Scientist: The target is an EthD domain-containing protein from Cylindrobasidium torrendii, possibly just one domain of it: MPDSSTLPTDTTWPVPPKSSRARLLLFVRRKPGLSKEEFREYYYKHHVPSMLAIMPEPKYLKFHLMEINDEINALLESRGAETLKGYDNVMLVEAASWEDLFKIRNDEAFYKARMEDEARFIDVPSVPLPLISIPFLDD

The starting binder is a nanobody, numbered sequentially rather than by an antibody scheme: QLQLVESGGGLVQAGGSMRLSCAASGFTNLLGMGWHRQAPGKQRELVAKIADEYAVYDDSVKGRFTISRDNTKNTVYLQMNSLKVEDTAVYYCAALVYESRRVDNYWGQGTQVTVSS

The predicted pose of the binder on its target:
């Protein structure tokens, strides 16, 4: 492998600026004793509607609740890839800024209700991963 | 077909109590219900809202107002205690509705609450 000091560079290429949009992934495990069906029924039909109703200013958040694709993971693994294990869902939360995201998520009443409700069906705590985007194509 | 029917407003002396109620009918996608208020010359602002057993209050009414919901019906109540002249406003029932991947409010006609000194 080439030494990092010999890697080709093109100093004229314009790198897009880092996005100021906040992007947070939350990795979620279902509470022990729940089936995937029971977990998703509560998550999608009870938890999300309740939290949307009590969240301050929901119009300032975007979120996308995603299931881990076991079929595609198995395909990737059969081709030698390492895949993420041990989670059931990933949620992407976005806002125009980290200030906006935390103002909403850390609102006292919302935070308290969210923690209480999550303990009913999630193997707490969820694992956060804050991200910085470099939007080469879109933002 | 979609209706929010409010009741309970009126005149009350400072320090007094009043109970508002609101019944929702025709909603199939109701996330929760609540109350907002609008004083003359001001924007409509949240007072309290409830979804399932979770309730949220504006700081100005916390400890004095209690929102509750009939578990068997789409009816919400606002118990207002220790009323102040500053609580004078039109109180609007709100239904929080989830449609087309958005959350929107539907509003009642409003009921006047007047707190006299």
């Amino acid at each position: 492998m080439p030494d990092s000091s010999t890697l080709p560079t093109d100093t004229t290429w314009p790198v897009p600026p880092k996005s100021s949009r906040a992007r947070l992934l939350l990795f979620v495990r279902r509470k022990p004793g729940l089936s995937k069906e029971e977990f998703r029924e509560y998550y999608y039909k009870h938890h999300v509607p309740s939290m949307l109703a009590i969240m301050p200013e929901p119009k300032y958040l975007k979120f996308h609740l995603m299931e881990i694709n076991d079929e595609i993971n198995a395909l990737l693994e059969s081709r030698g890839a390492e895949t993420l294990k041990g989670y059931d869902n990933v949620m992407l939360v976005e806002a125009a800024s980290w200030e906006d995201l935390f103002k909403i998520r850390n609102d006292e009443a919302f935070y308290k209700a969210r923690m209480e409700d999550e303990a009913r069906f999630i193997d707490v705590p969820s694992v956060p991963l804050p991200l910085i985007s470099i939007p080469f194509l879109d933002d | 077909q979609l209706q929010l029917v409010e009741s309970g407003g009126g005149l009350v002396q400072a320090g007094g109590s009043m109970r508002l109620s609101c019944a929702a009918s025709g909603f199939t996608n109701l996330l929760g219900m609540g109350w907002h208020r609008q004083a003359p010359g001001k924007q409509r602002e949240l007072v309290a809202k409830i979804a399932d057993e979770y309730a949220v209050y504006d700081d100005s009414v916390k400890g004095r107002f209690t929102i509750s919901r009939d578990n068997t019906k789409n009816t919400v109540y606002l118990q207002m205690n220790s009323l102040k002249v500053e609580d004078t406003a039109v109180y609007y029932c709100a239904a929080l509705v989830y449609e087309s991947r958005r959350v929107d409010n539907y509003w009642g006609q409003g009921t006047q609450v007047t707190v006299s000194s």

Where does it sit?

Colleague: On a mostly helical site, combining a largely nonpolar stretch around target A53 with a more charged helix around target D117. The structures and every effect on binding are computed, not measured.

Scientist: Tell me plainly whether the binder replacement L31I helps or harms.

Colleague: It helps predicted binding, so this mutant becomes the template for further replacements. Both side chains at this CDR1 position rest against target P49, L52 and A53, while binder Y54 loses a hydrogen bond to target R120. Isoleucine's shape may fit better, but the contacts don't explain the gain.

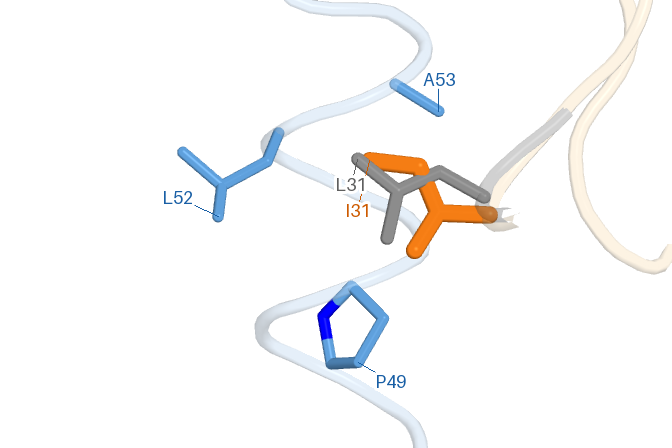
Binder L31I beside target P49, L52 and A53, with the old side chain gray, the new one orange and target residues blue. The close-ups each come from a single predicted structure, whose polar contacts are dashed; the text counts only contacts that most of the models share.

Scientist: Claim: the Y54K mutant binds better than the template. Agree or disagree?

Colleague: Disagree; it is predicted to bind far worse. This CDR2 tyrosine lies against target M51, I54, A113, E116 and D117, and hydrogen-bonds to D117. With lysine, the binder cannot be placed reliably. A flexible, charged chain probably cannot stand in for the broad ring.

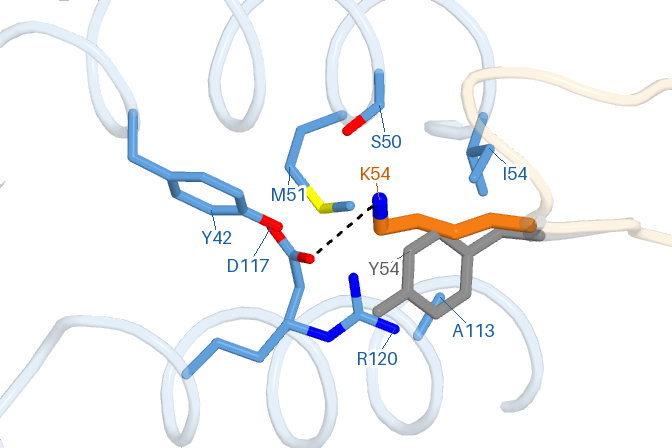
Binder Y54K with target M51, I54, A113 and D117.

Scientist: Does Y54V affect binding?

Colleague: It seems to: modelled binding weakens greatly. Of the tyrosine's partners, valine keeps only target I54. It is nonpolar, but apparently too short to span the site, and it offers no hydrogen bond.

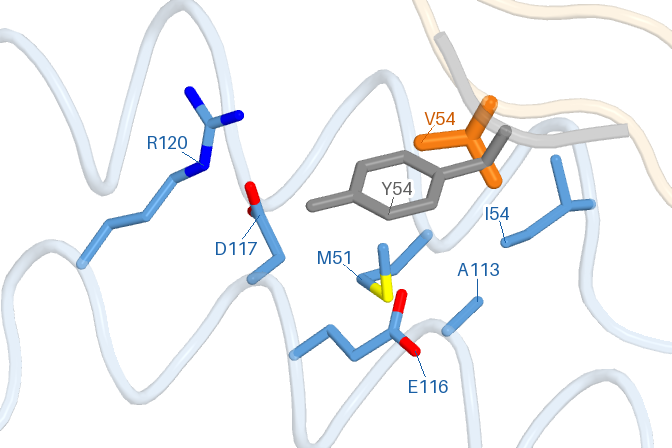
Binder Y54V with target M51, I54 and D117.

Scientist: True or false: L96I would boost affinity.

Colleague: True, predicted affinity goes up, and I96 joins the template. Either residue at this CDR3 position touches target A53, so the contacts leave the improvement unexplained.

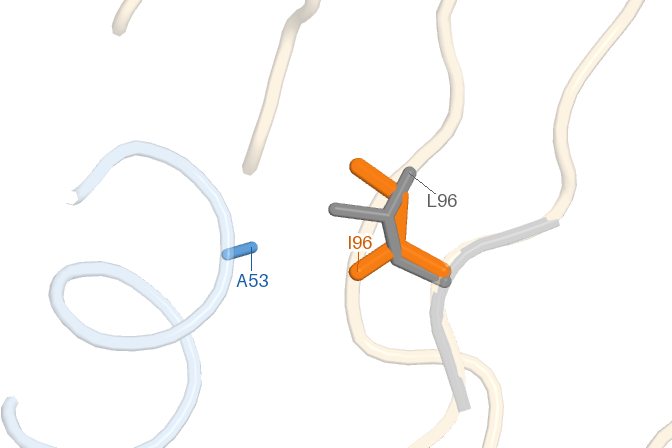
Binder L96I beside target A53.

Scientist: Does Y54N help or harm?

Colleague: It harms predicted binding. Asparagine hydrogen-bonds to target S50 and D117 and still touches M51. It gives up the ring's contacts with target A113 and E116, and the R120 hydrogen bond that tyrosine makes in this template. Among other shifts, binder D59 nears the similarly charged target E108. The new polar contacts seem not to repay the losses.

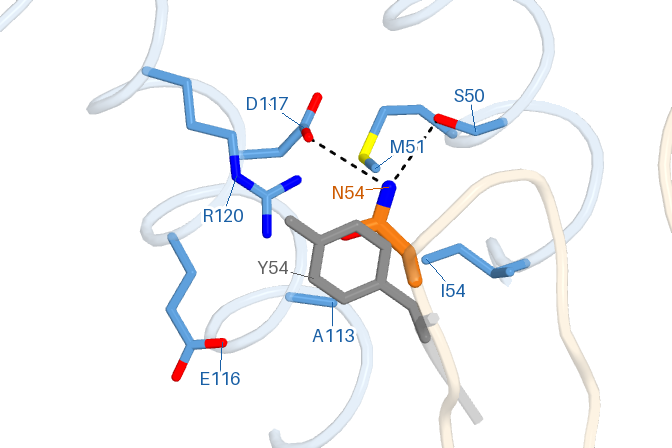
Binder Y54N with target S50, M51 and D117.

Scientist: Claim: Y98G makes a better binder. Do you agree?

Colleague: No, it is expected to bind worse. This CDR3 tyrosine leans on target L52, whereas glycine makes no lasting contact. Binder I31 also loses touch with that leucine, suggesting that covering it matters.

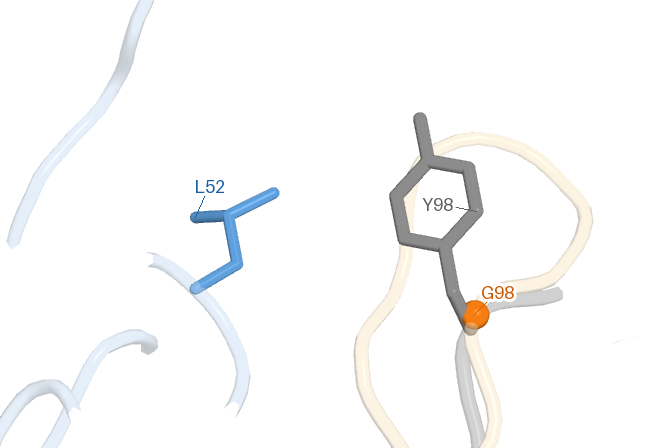
Binder Y98G beside target L52.

Scientist: Tell me whether Y54D affects binding.

Colleague: It seems to: computed binding weakens sharply. Aspartate forms a salt bridge with target R120, but loses the ring's packing and puts a negative charge beside target D117. Repulsion and lost surface probably outweigh the bridge.

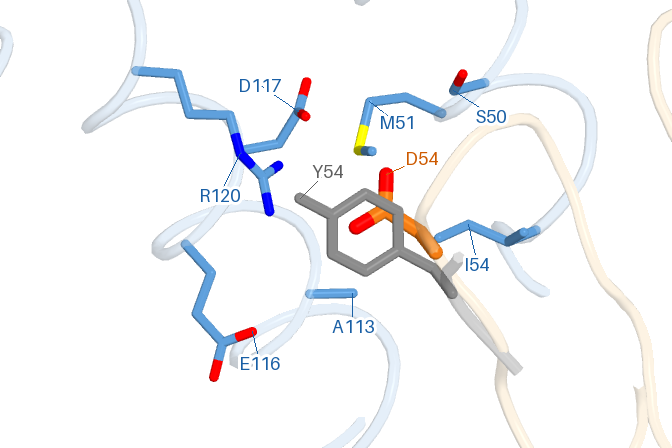
Binder Y54D with target D117 and R120.

Scientist: True or false: G32L would raise affinity.

Colleague: False; predicted affinity falls a long way. This CDR1 glycine only grazes target A53, and with leucine no dependable arrangement emerges. There may be no room for a side chain, or the loop may need glycine's flexibility.

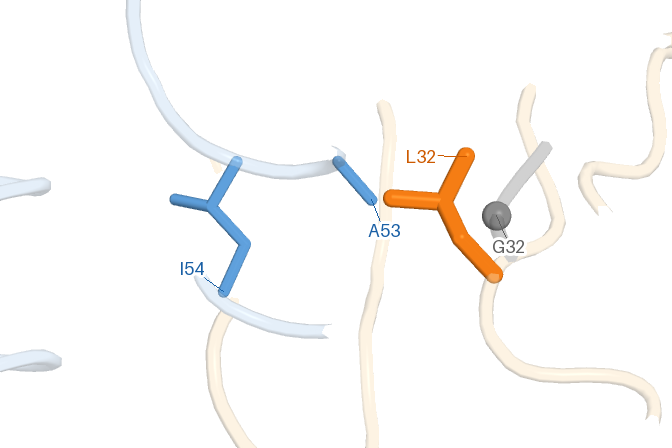
Binder G32L beside target A53 and I54.

Scientist: Plainly, does E53D help or harm?

Colleague: Neither, really, in the predictions, so the template keeps E53. Both acids at this CDR2 position pair with target R120. The shorter one avoids the like charge of target E116, and binder Y54 gains a hydrogen bond to the backbone of target D117, without evident net benefit.

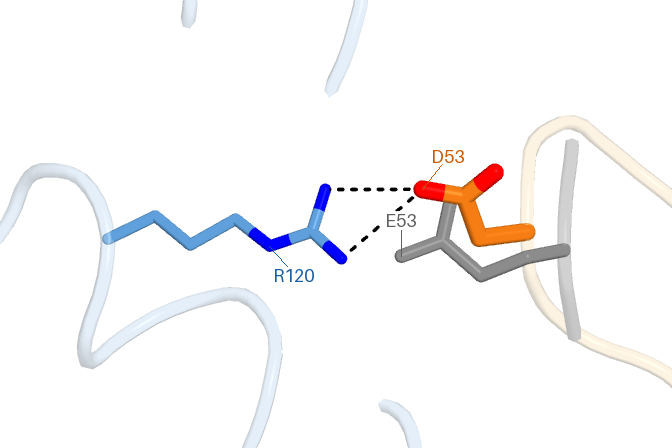
Binder E53D beside target R120.

Scientist: Claim: the K49M mutant beats the template. Agree or disagree?

Colleague: Disagree; modelled binding is far worse. This CDR2 lysine hydrogen-bonds to the backbone of target A53 and M55 while lying against A53 and I54. Methionine leaves the binder's placement uncertain, probably because it lacks the amino group that donates those bonds.

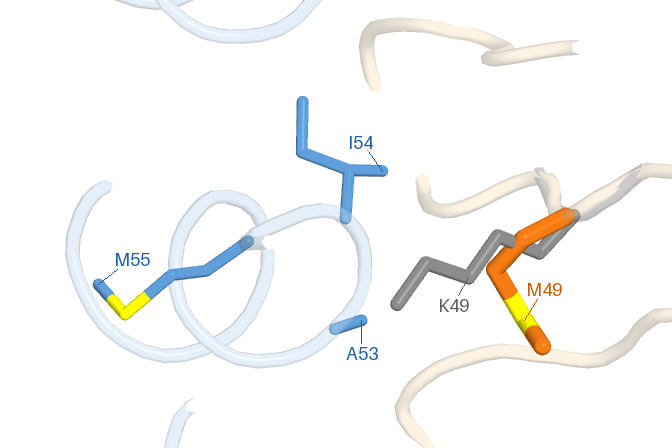
Binder K49M, laid onto the template's pose, with target A53, I54 and M55.

Scientist: Does I31V change how the binder binds?

Colleague: It seems to: predicted binding weakens. Valine keeps target P49 and A53 but, being a carbon smaller, no longer reaches L52. That again suggests the target leucine is worth covering.

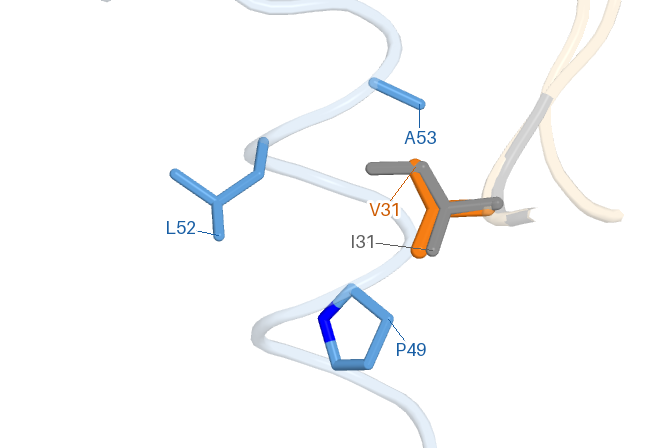
Binder I31V with target P49, L52 and A53.

Scientist: True or false: V56K would boost affinity.

Colleague: True, computed affinity rises, and K56 enters the template. The CDR2 valine touches target I54 and A109. Lysine keeps A109 and trades I54 for a salt bridge with target D107. Binder A51 now meets target I54, and binder K62, in the framework, pairs with target E108. Positive charge appears to suit this acidic edge.

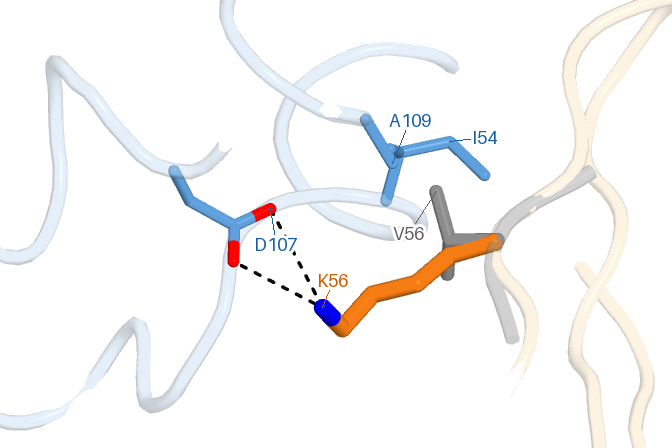
Binder V56K with target I54, D107 and A109.

Scientist: Does K56Y help or harm?

Colleague: It harms predicted binding. Tyrosine contacts target P56, D107 and A109 and hydrogen-bonds to D107, but the salt bridge is gone. So are the contacts of binder K62 with target E108 and binder A51 with target I54. Charge pairing seems worth more here than a ring.

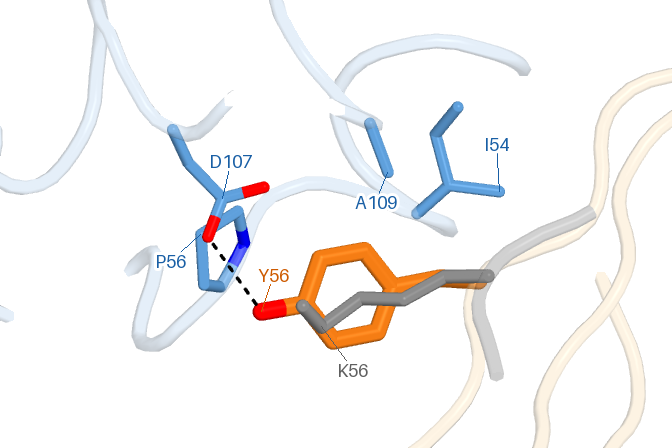
Binder K56Y with target P56, D107 and A109.

Scientist: Claim: A51L improves on the template. Agree?

Colleague: I disagree; it is predicted to bind far worse. This CDR2 alanine nestles against target S50 and I54, and the leucine mutant finds no convincing position on the target. The space probably cannot take the extra bulk.

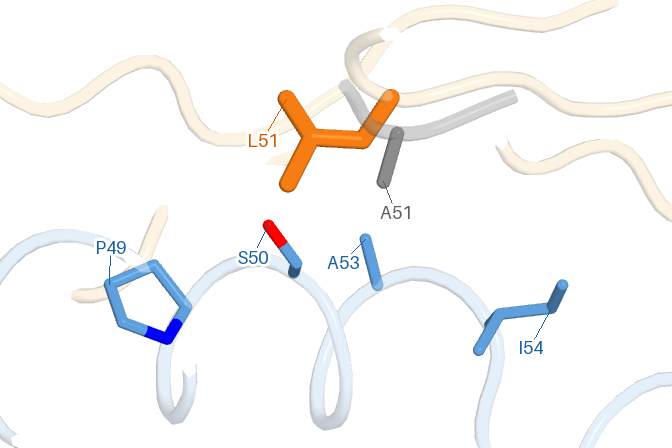
Binder A51L with target S50, A53 and I54.

Scientist: Tell me whether Y98R affects binding.

Colleague: It appears to: modelled binding weakens. Arginine merely brushes target L52, where tyrosine sits against it. A charged tip is presumably a poorer partner for leucine than an aromatic face.

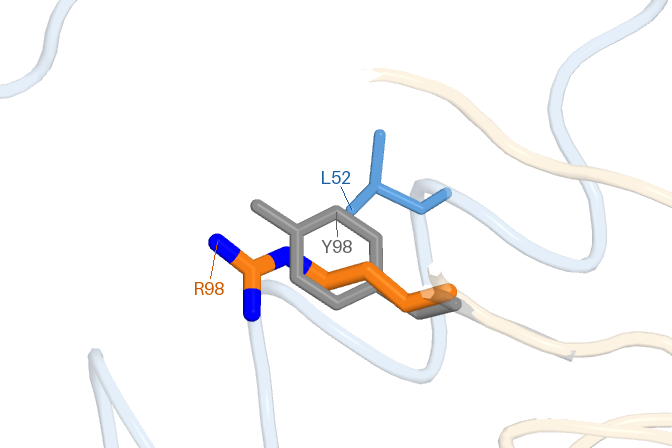
Binder Y98R beside target L52.

Scientist: True or false: Y54H would increase affinity.

Colleague: False; expected affinity goes down. Histidine still touches target M51, I54, A113 and D117, but loses E116 and the D117 hydrogen bond. Binder D52 gains a salt bridge with target R120, apparently too little to offset the smaller ring and missing hydroxyl.

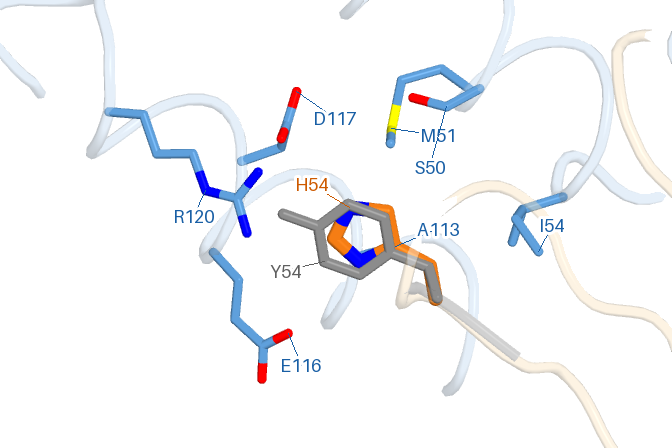
Binder Y54H with target M51, E116, D117 and R120.

Scientist: Does K49D help or harm?

Colleague: It harms predicted binding severely, leaving no trustworthy model of the complex. Aspartate is short and negative, and cannot donate lysine's hydrogen bonds to the backbone of target A53 and M55. As with methionine, losing that donor is the likely cause.

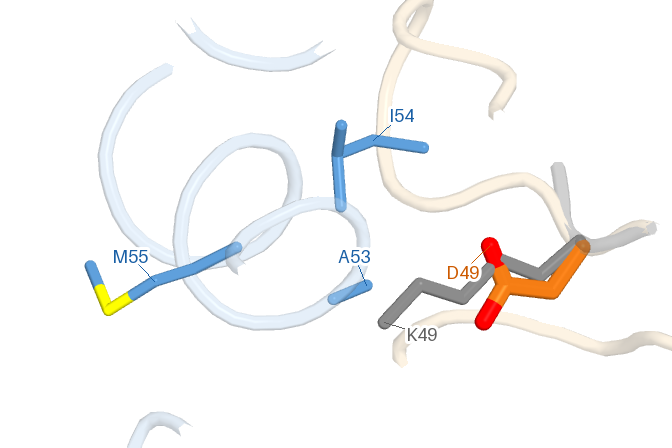
Binder K49D, laid onto the template's pose, with target A53, I54 and M55.

Scientist: Claim: the G32F mutant is a better binder. Agree or disagree?

Colleague: Disagree; computed binding is far worse. Glycine just skims target A53, and with phenylalanine the binding geometry is unresolved. Like leucine, the ring may crowd the interface or distort the loop.

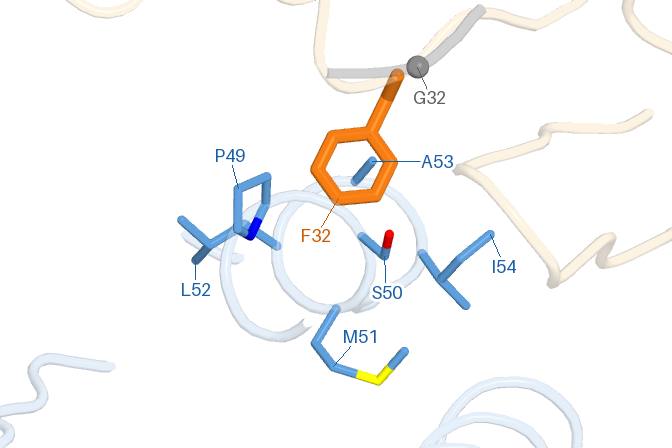
Binder G32F, laid onto the template's pose, with target L52, A53 and I54.

Scientist: Which design comes out best overall?

Colleague: The one carrying L31I, L96I and V56K. It is predicted to bind far better than the start, with a confidently modelled interface: QLQLVESGGGLVQAGGSMRLSCAASGFTNLIGMGWHRQAPGKQRELVAKIADEYAKYDDSVKGRFTISRDNTKNTVYLQMNSLKVEDTAVYYCAAIVYESRRVDNYWGQGTQVTVSS

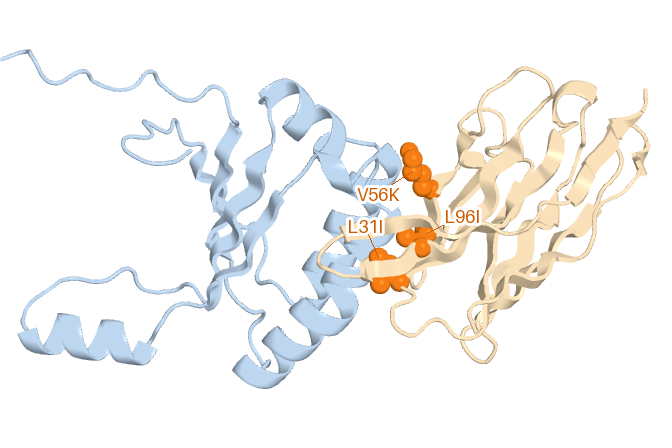
The final complex, with the target pale blue, the binder pale orange and the side chains that differ from the start as orange spheres.

Scientist: So what does this target want from a binder?

Colleague: The predictions favor an interface built around CDR2. Binder K49 donates hydrogen bonds to the target backbone, and binder Y54 supplies a broad ring and a hydrogen bond to target D117. Every alternative tried at either position fares worse.

Around that core, they favor complementary charges: lysine at binder 56 for target D107, binder K62 for target E108, and either acid at binder 53 for target R120. Over the nonpolar patch at target L52 and A53, they favor isoleucine at binder 31 and 96 and tyrosine at 98, with binder V103 also in contact.

They argue against bulk at binder G32 and A51, a negative charge at binder 54, and replacements that uncover target L52.